Reading a minibinder interface on a GIY-YIG domain, mutation by mutation

The surface this binder covers combines a patch of strand carrying aromatic side chains, a helix with exposed hydrophobic residues, and a rim rich in lysine and arginine. It belongs to a GIY-YIG domain-containing protein from Candidatus Omnitrophota, and the sequence here may be just one domain of that protein.

Target sequence: MRRKTLVVRKESKREGRFWAYIVECIDGTYYTGFTNDLEKRIKRHNDGLASKYTRSRLPVKFVWTKEYRQLGLALKAEIMIKGLTRLQKESLVKGKQL

Starting binder, 91 residues: QLSPAERKIARKITRKAAKRLKKHVRKVAKEKGVSESFKNKTLSKVDEAAEKVKDTPLASTFDKFVDMAEDQDSLEDIVNNLEQFIEFLQQ

Folding the sequences together gives this model.
């Protein structure tokens, strides 16, 4: 990765690394969320330290993620995704992008 | 526009999420030795965000925001994200 990306982050409190995501639970259901750290987030889910929904349906795995530079974009994405039907979410998981 | 029953649920979700985030803010502030003033400013930002979502469908989004914020170990990062969340709510 080019050095420029990391340096820019020091001078903008609005820029960062954020993700919207879908996890698949053990029962095959989906859970939508957002985070600023994918590795920490999946660990917290699977340690039973995250959402009540996923806690009863462990383990979970990411089946879709998308990175955003601003929190507001990840929030908009999460809100839109959780309003999708299951078939629409499956289309995202199979490779369609928002 | 939430029904009265939906508003009660949103308020409960919001209250519990705000309580969780305040607990985490206090923990981080103690661990990092952050000033009392900065800690109190951060706690006030939690209350501001909570007030804006408590009667809205975005209470569940705030709950997930708090989940993300609990992953953070820097009060500066938590405040930055709170500010961005509040700005998002104003749109």
């Amino acid at each position: 990765m080019r050095r420029k990306t990391l340096v820019v982050r020091k001078e903008s409190k609005r820029e960062g690394r954020f993700w919207a995501y879908i996890v698949e639970c053990i029962d095959g259901t989906y859970y939508t969320g957002f985070t600023n750290d994918l590795e920490k987030r999946i660990k917290r889910h699977n340690d039973g330290l995250a959402s009540k929904y996923t806690r009863s349906r462990l383990p979970v795995k990411f089946v879709w993620t998308k990175e955003y530079r601003q929190l507001g974009l990840a929030l908009k994405a999460e809100i839109m995704i959780k309003g999708l039907t299951r078939l629409q979410k499956e289309s995202l998981v199979k490779g369609k992008q928002l | 526009q939430l029904s009265p029953a939906e508003r009660k649920i949103a308020r409960k979700i919001t209250r519990k999420a705000a309580k969780r985030l305040k607990k985490h803010v206090r923990k981080v502030a103690k661990e990092k030795g952050v000033s009392e003033s900065f800690k109190n400013k951060t706690l006030s930002k939690v209350d501001e965000a909570a007030e804006k979502v408590k009667d809205t469908p975005l209470a569940s989004t705030f709950d997930k925001f708090v989940d993300m914020a609990e992953d953070q170990d820097s009060l500066e990062d938590i405040v930055n994200n709170l500010e961005q969340f509040i700005e998002f709510l104003q749109q």

The binder's third helix lies across the target's Y31 and F34 and reaches its K40, R41 and R44. The fourth helix meets target residues R14, F18, L71, L75, K76 and I79. All structures and outcomes here come from computer predictions, with nothing measured in a lab. Each candidate makes one mutation in the reference, the best design so far, and is compared with it.

1. D67G, in the third helix, is expected to make a stronger binder. The hydrogen bond from this position to target R41 uses the binder's backbone, so it survives the loss of the side chain. Nearby, binder L58, T61 and M68 gain packing against target I79, F34 and F18 respectively, while binder Q72 and D73 lose their contacts with target N36 and K40. Removing the aspartate may let the helix settle differently. This candidate becomes the reference.

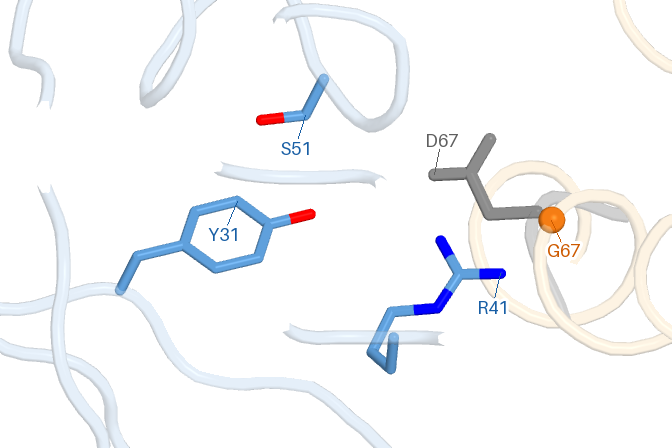
D67G near target Y31, R41 and S51, with the old side chain in gray, the new one in orange and target residues in blue. Only one of the repeated predictions is pictured each time, with dashes for its possible hydrogen bonds; a bond that most other predictions lack is treated as absent in the text.

2. With E87D, in the fourth helix, predicted binding stays about the same. The shorter acid still forms a salt bridge with target R14, though binder N81 slips off target L71. Either length of side chain seems to serve, and the reference is unchanged.

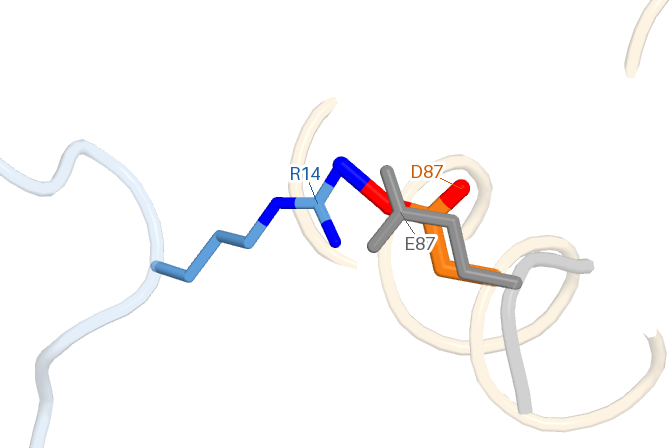
E87D beside target R14.

3. The M68S candidate is expected to be a weaker binder. In the third helix, methionine spreads over target F18, F34, T35, N36 and L71. Serine retains only the packing on F34 and adds hydrogen bonds to N36, while neighboring binder contacts reshuffle. Those polar bonds apparently cannot replace a long, nonpolar side chain that fills the space, so methionine stays.

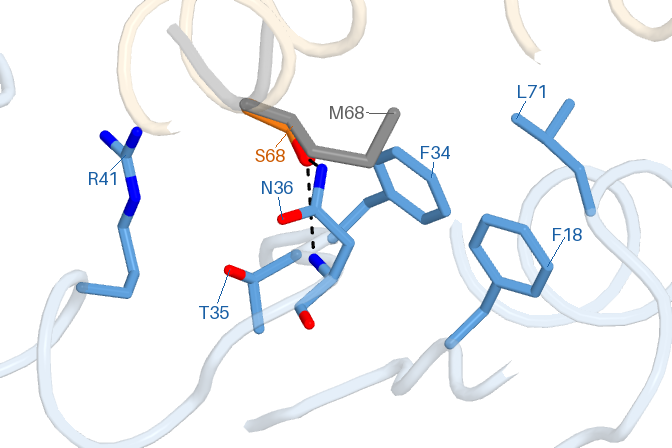
M68S among target F18, F34, T35, N36 and L71.

4. A much weaker binder is expected from F88M, near the end of the fourth helix. Methionine touches the same target residues as phenylalanine, L75, K76 and I79, although binder T61 loses target F34 and binder M68 loses target F18. The local contacts do not explain so large a drop. Possibly a flat, rigid ring supports this end of the interface better than a flexible chain.

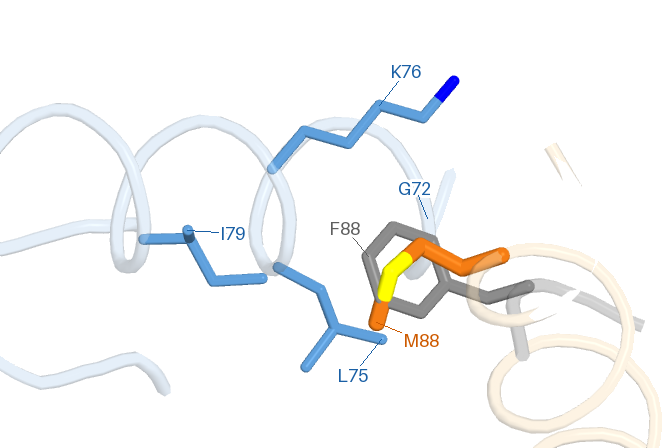
F88M against target L75, K76 and I79.

5. F65Q, in the third helix, is expected to weaken binding. Phenylalanine bridges target F34 and L71, linking the strand to the helix, whereas glutamine reaches only F34. A polar amide is probably a poor partner for these two hydrophobic side chains, and the reference keeps its phenylalanine.

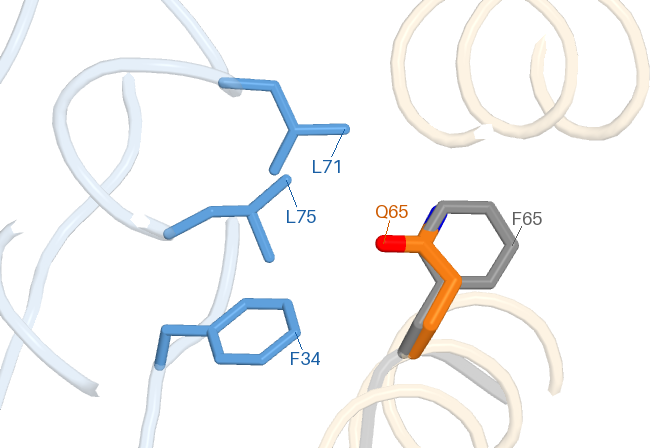
F65Q near target F34, L71 and L75.

6. M68R gives what is expected to be a far weaker binder. Arginine still packs against target F34 and T35 and hydrogen-bonds to the backbone of F34, but it gives up F18, N36 and L71. It also brings its positive charge close to target R41, while binder L58, S60 and T61 each lose a contact. Lost packing and charge repulsion plausibly both contribute.

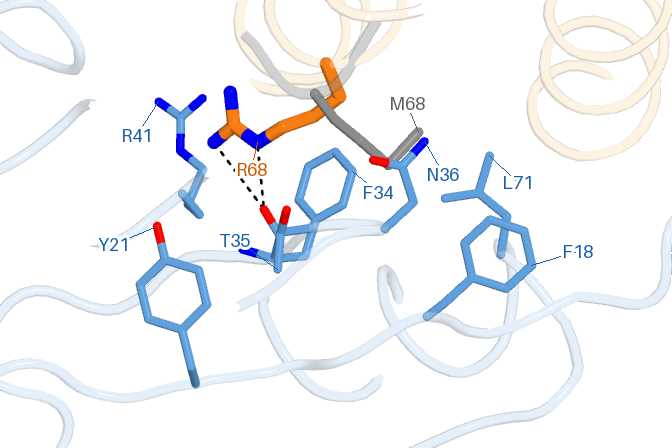
M68R among target F18, F34, T35, R41 and L71.

7. G67M is expected to bind about as well as the reference. Methionine preserves the backbone hydrogen bond to target R41 and adds packing against target A50 and S51. There is evidently room for a long side chain here, so bulk alone is unlikely to have been the aspartate's drawback. The extra contact brings no clear benefit, and glycine stays.

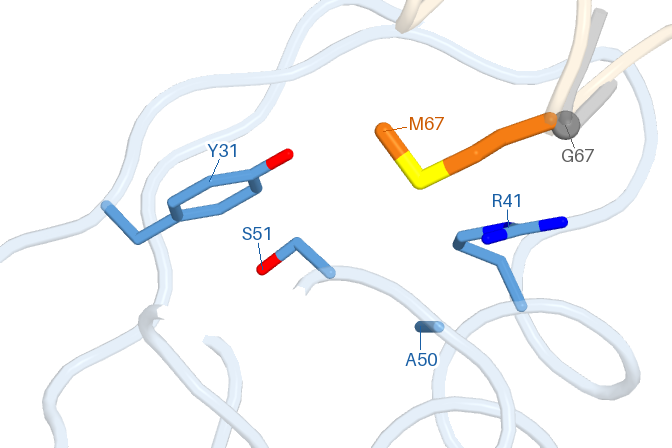
G67M near target R41, A50 and S51.

8. Expected binding hardly moves with E87Q. The neutral glutamine gives up the salt bridge to target R14 and finds no lasting partner. Together with E87D, this suggests that the charge pair contributes little, as is common for salt bridges exposed to water. The mutation is not carried forward.

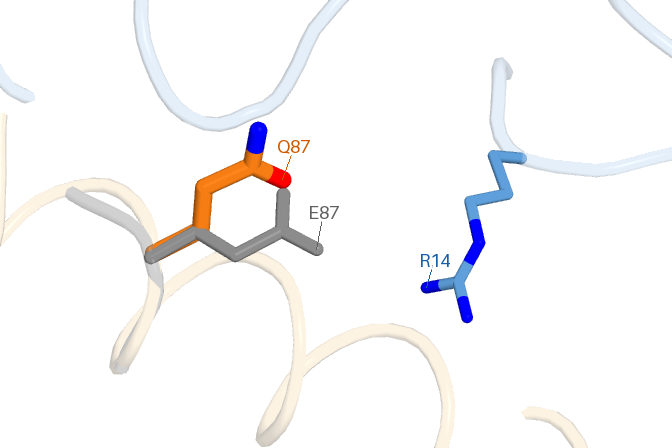
E87Q beside target R14.

9. With M68Y, the design is expected to be a much weaker binder. Tyrosine keeps most of methionine's target partners, F34, T35, N36 and L71, but misses F18. Its neighbors shift as well: binder T61 and K64 trade their packing on target F34 for I79 and T32, and binder F65 loses target L71. The stiff ring may crowd a space that methionine can bend to fit.

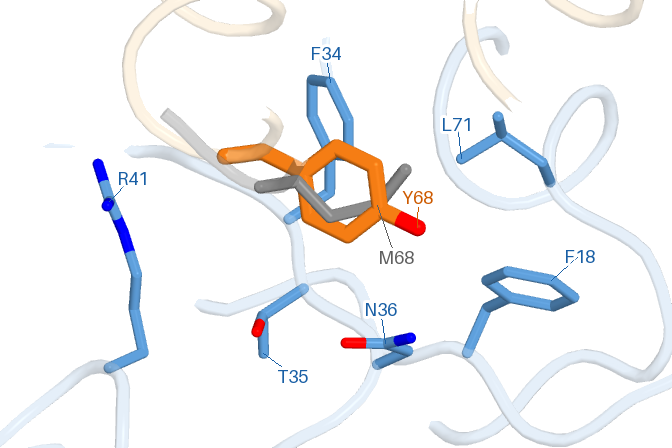
M68Y among target F18, F34, T35, N36 and L71.

10. Q72N, in the loop between the third and fourth helices, leaves the design neither a stronger nor a weaker binder in the prediction. Both amides only graze target N36, so shortening the side chain changes little. Binder M68 loses its contact with target F18 at no apparent cost, and the reference stands.

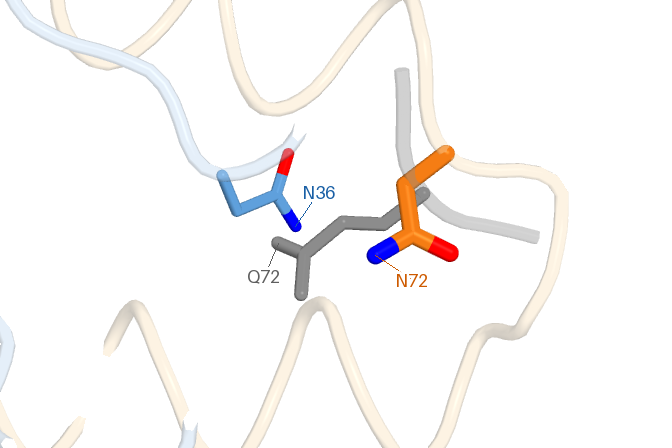
Q72N beside target N36.

11. F88I is expected to produce a weaker binder. Isoleucine leaves target L75, K76 and I79 and rests against target G72 instead, while binder T61 comes off target F34. The short, branched side chain is hydrophobic, but it seems unable to cover the stretch of helix that the ring spans. Phenylalanine remains.

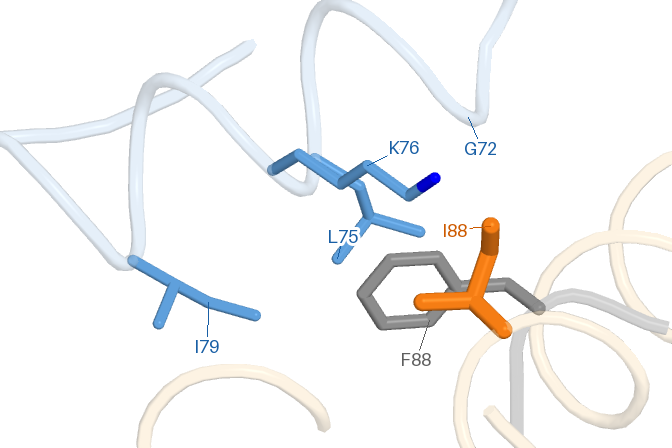
F88I against target G72, L75, K76 and I79.

12. For F88L, the expectation is a far weaker binder. Leucine holds on to target L75 and K76 but falls short of I79. That gap cannot be the whole explanation, since methionine reaches I79 and also fares much worse than phenylalanine. These substitutions point to a need for the ring's size and shape, though the contacts do not show why isoleucine costs less than the other two.

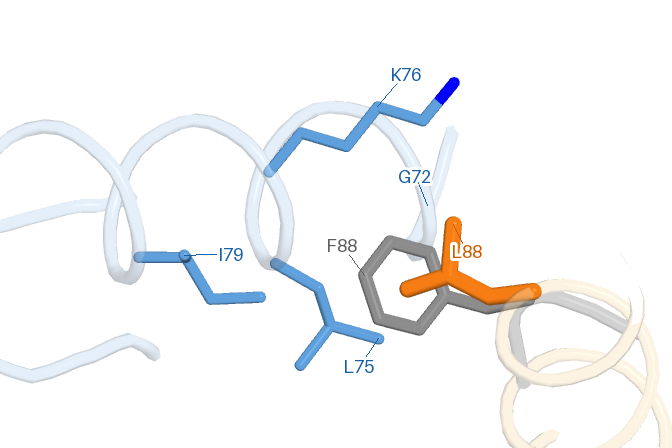
F88L against target G72, L75, K76 and I79.

13. The F65Y candidate is expected to bind more weakly. Tyrosine packs against target F34 and L71 just as phenylalanine does. Elsewhere, binder Q91 gains a hydrogen bond to target K76, binder T61 loses one to target K82, and binder N81 leaves target L71. Both this hydroxyl and the earlier glutamine put a polar group in a hydrophobic spot, which may be their shared drawback.

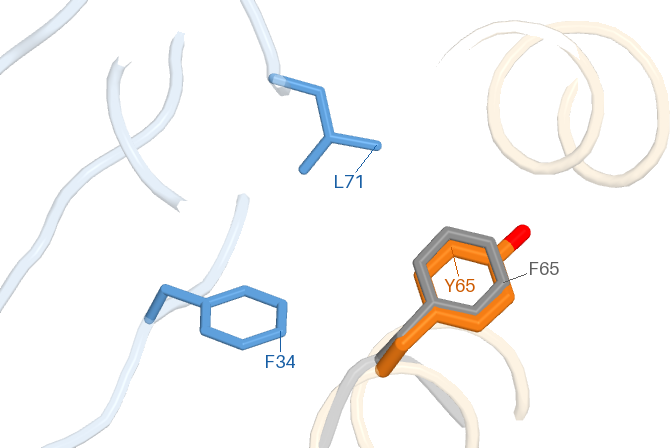
F65Y against target F34 and L71.

14. A weaker binder is also expected from G67N. The backbone hydrogen bond to target R41 persists, but binder T61 loses the packing on target F34 that appeared with glycine. Asparagine resembles the original aspartate in shape, so short polar side chains may suit this site less well than glycine or methionine. The position's own contacts offer no explanation, and glycine is retained.

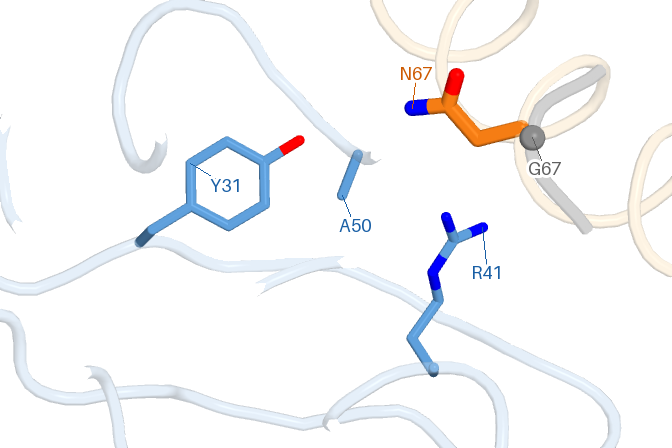
G67N near target Y31, R41 and A50.

15. E70D, in the third helix, is expected to leave binding essentially as it is. Both acids make only glancing contact with target R44, which suggests a peripheral position. Binder L58 loses its packing on target I79 and binder T61 its hydrogen bond to target K82, without a clear penalty. The reference does not change.

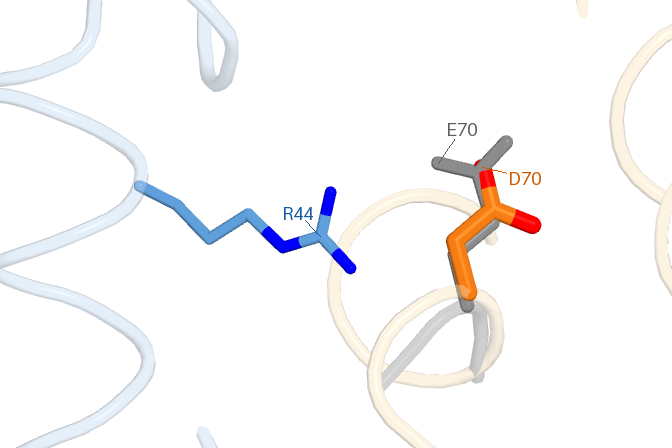
E70D beside target R44.

16. Predicted binding is much the same after D63E. Although this position is also in the third helix, neither aspartate nor glutamate makes lasting contact with the target. The mutation keeps the charge and adds a little length away from the interface, and it is set aside.

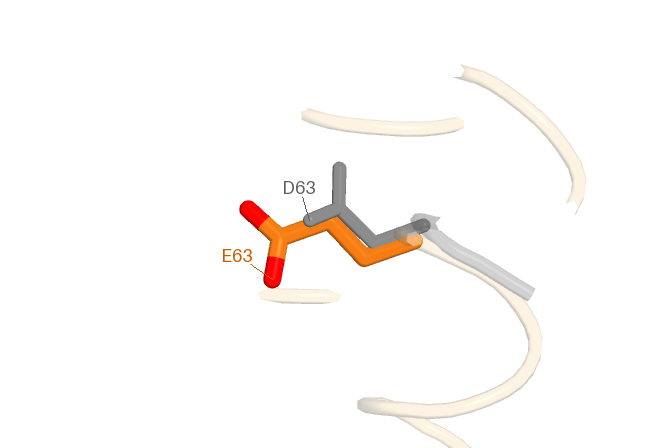
D63E, with no target residue close enough to be drawn.

17. K64H is expected to yield a weaker binder. From the third helix, lysine packs along target Y31 and F34, hydrogen-bonds to the backbone of T32 and forms a salt bridge with E78, despite lying near the positive K82. Histidine keeps the F34 packing and hydrogen-bonds to Y31 and E78, but loses the salt bridge and the T32 bond. Binder T61 also lets go of target F34 and K82. Lysine's reach and charge probably both matter, and it stays.

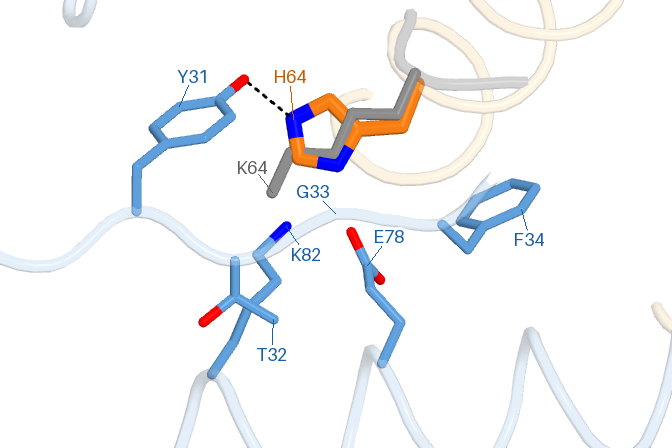
K64H among target Y31, T32, F34, E78 and K82.

18. N81L, in the fourth helix, is expected to give a stronger binder. Asparagine touches target F18 and L71, while leucine packs against F18 alone, which binder M68 now leaves. In the binder's loop, Q72 gains a hydrogen bond to target N36 and D73 recovers its salt bridge with target K40. Leucine is a natural partner for an aromatic ring and favors helices more than asparagine does, so either property may help. This candidate becomes the reference.

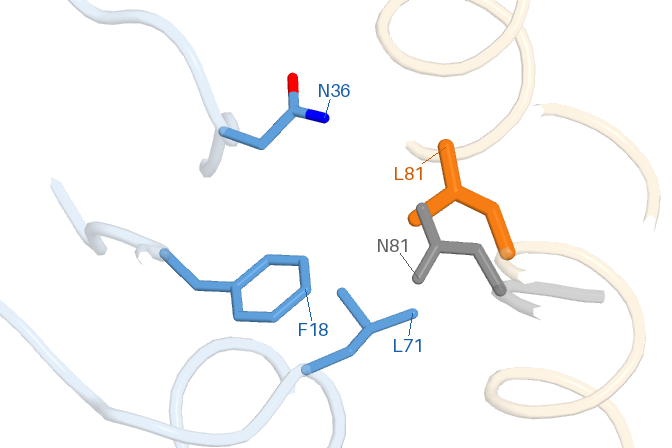
N81L near target F18, N36 and L71.

19. N80H is expected to be about as strong a binder as the new reference. At this neighboring helix position, asparagine just brushes target R14 and histidine makes no lasting contact. There seems to be little interaction to lose, and the mutation is not kept.

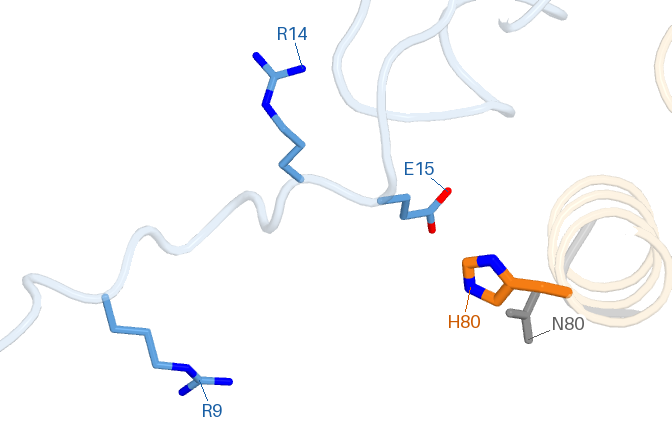
N80H near target R9, R14 and E15.

The best design overall is candidate 18, which carries D67G and N81L. It is expected to be a far stronger binder than the starting design, and its interface is predicted with confidence.

Final binder sequence: QLSPAERKIARKITRKAAKRLKKHVRKVAKEKGVSESFKNKTLSKVDEAAEKVKDTPLASTFDKFVGMAEDQDSLEDIVNLLEQFIEFLQQ

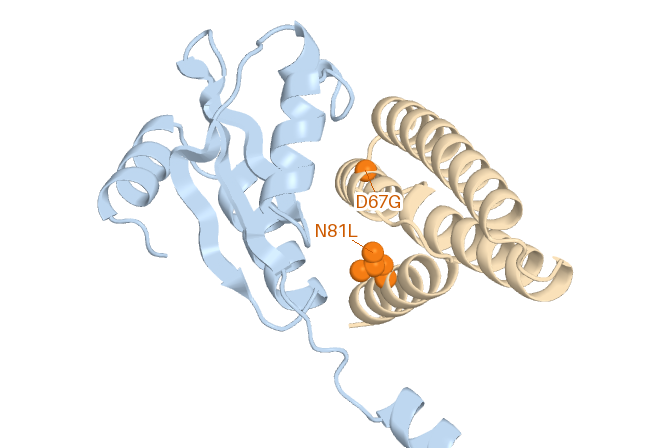
The final complex, with the target in pale blue, the binder in pale orange and the side chains that differ from the start as orange spheres.

For this target, the predictions favor closely fitted hydrophobic side chains at the center of the interface. Binder F65 bridges target F34 and L71, flexible M68 fills the space among target F34, T35, N36 and L71, and F88 lays its ring along target G72, L75, K76 and I79. Leucine is preferred to asparagine at binder position 81, against target F18. Beside this core, binder K64 supplies a long, positive side chain that reaches target E78 and the backbone of T32, while position 67 does well with glycine and tolerates methionine.

Around the rim, binder D71 pairs with target R41 and R44, D73 with target K40 and E83 with target R14, though no candidate tests these pairs directly. Binder positions 63, 70, 72, 80 and 87 accept the modest changes tried, with no predicted gain.

The predictions argue against polar groups at binder position 65, histidine at 64, aspartate or asparagine at 67, and small polar, positively charged or bulky aromatic residues at 68. They also disfavor trading the ring at 88 for an aliphatic side chain, even one that touches the same target residues.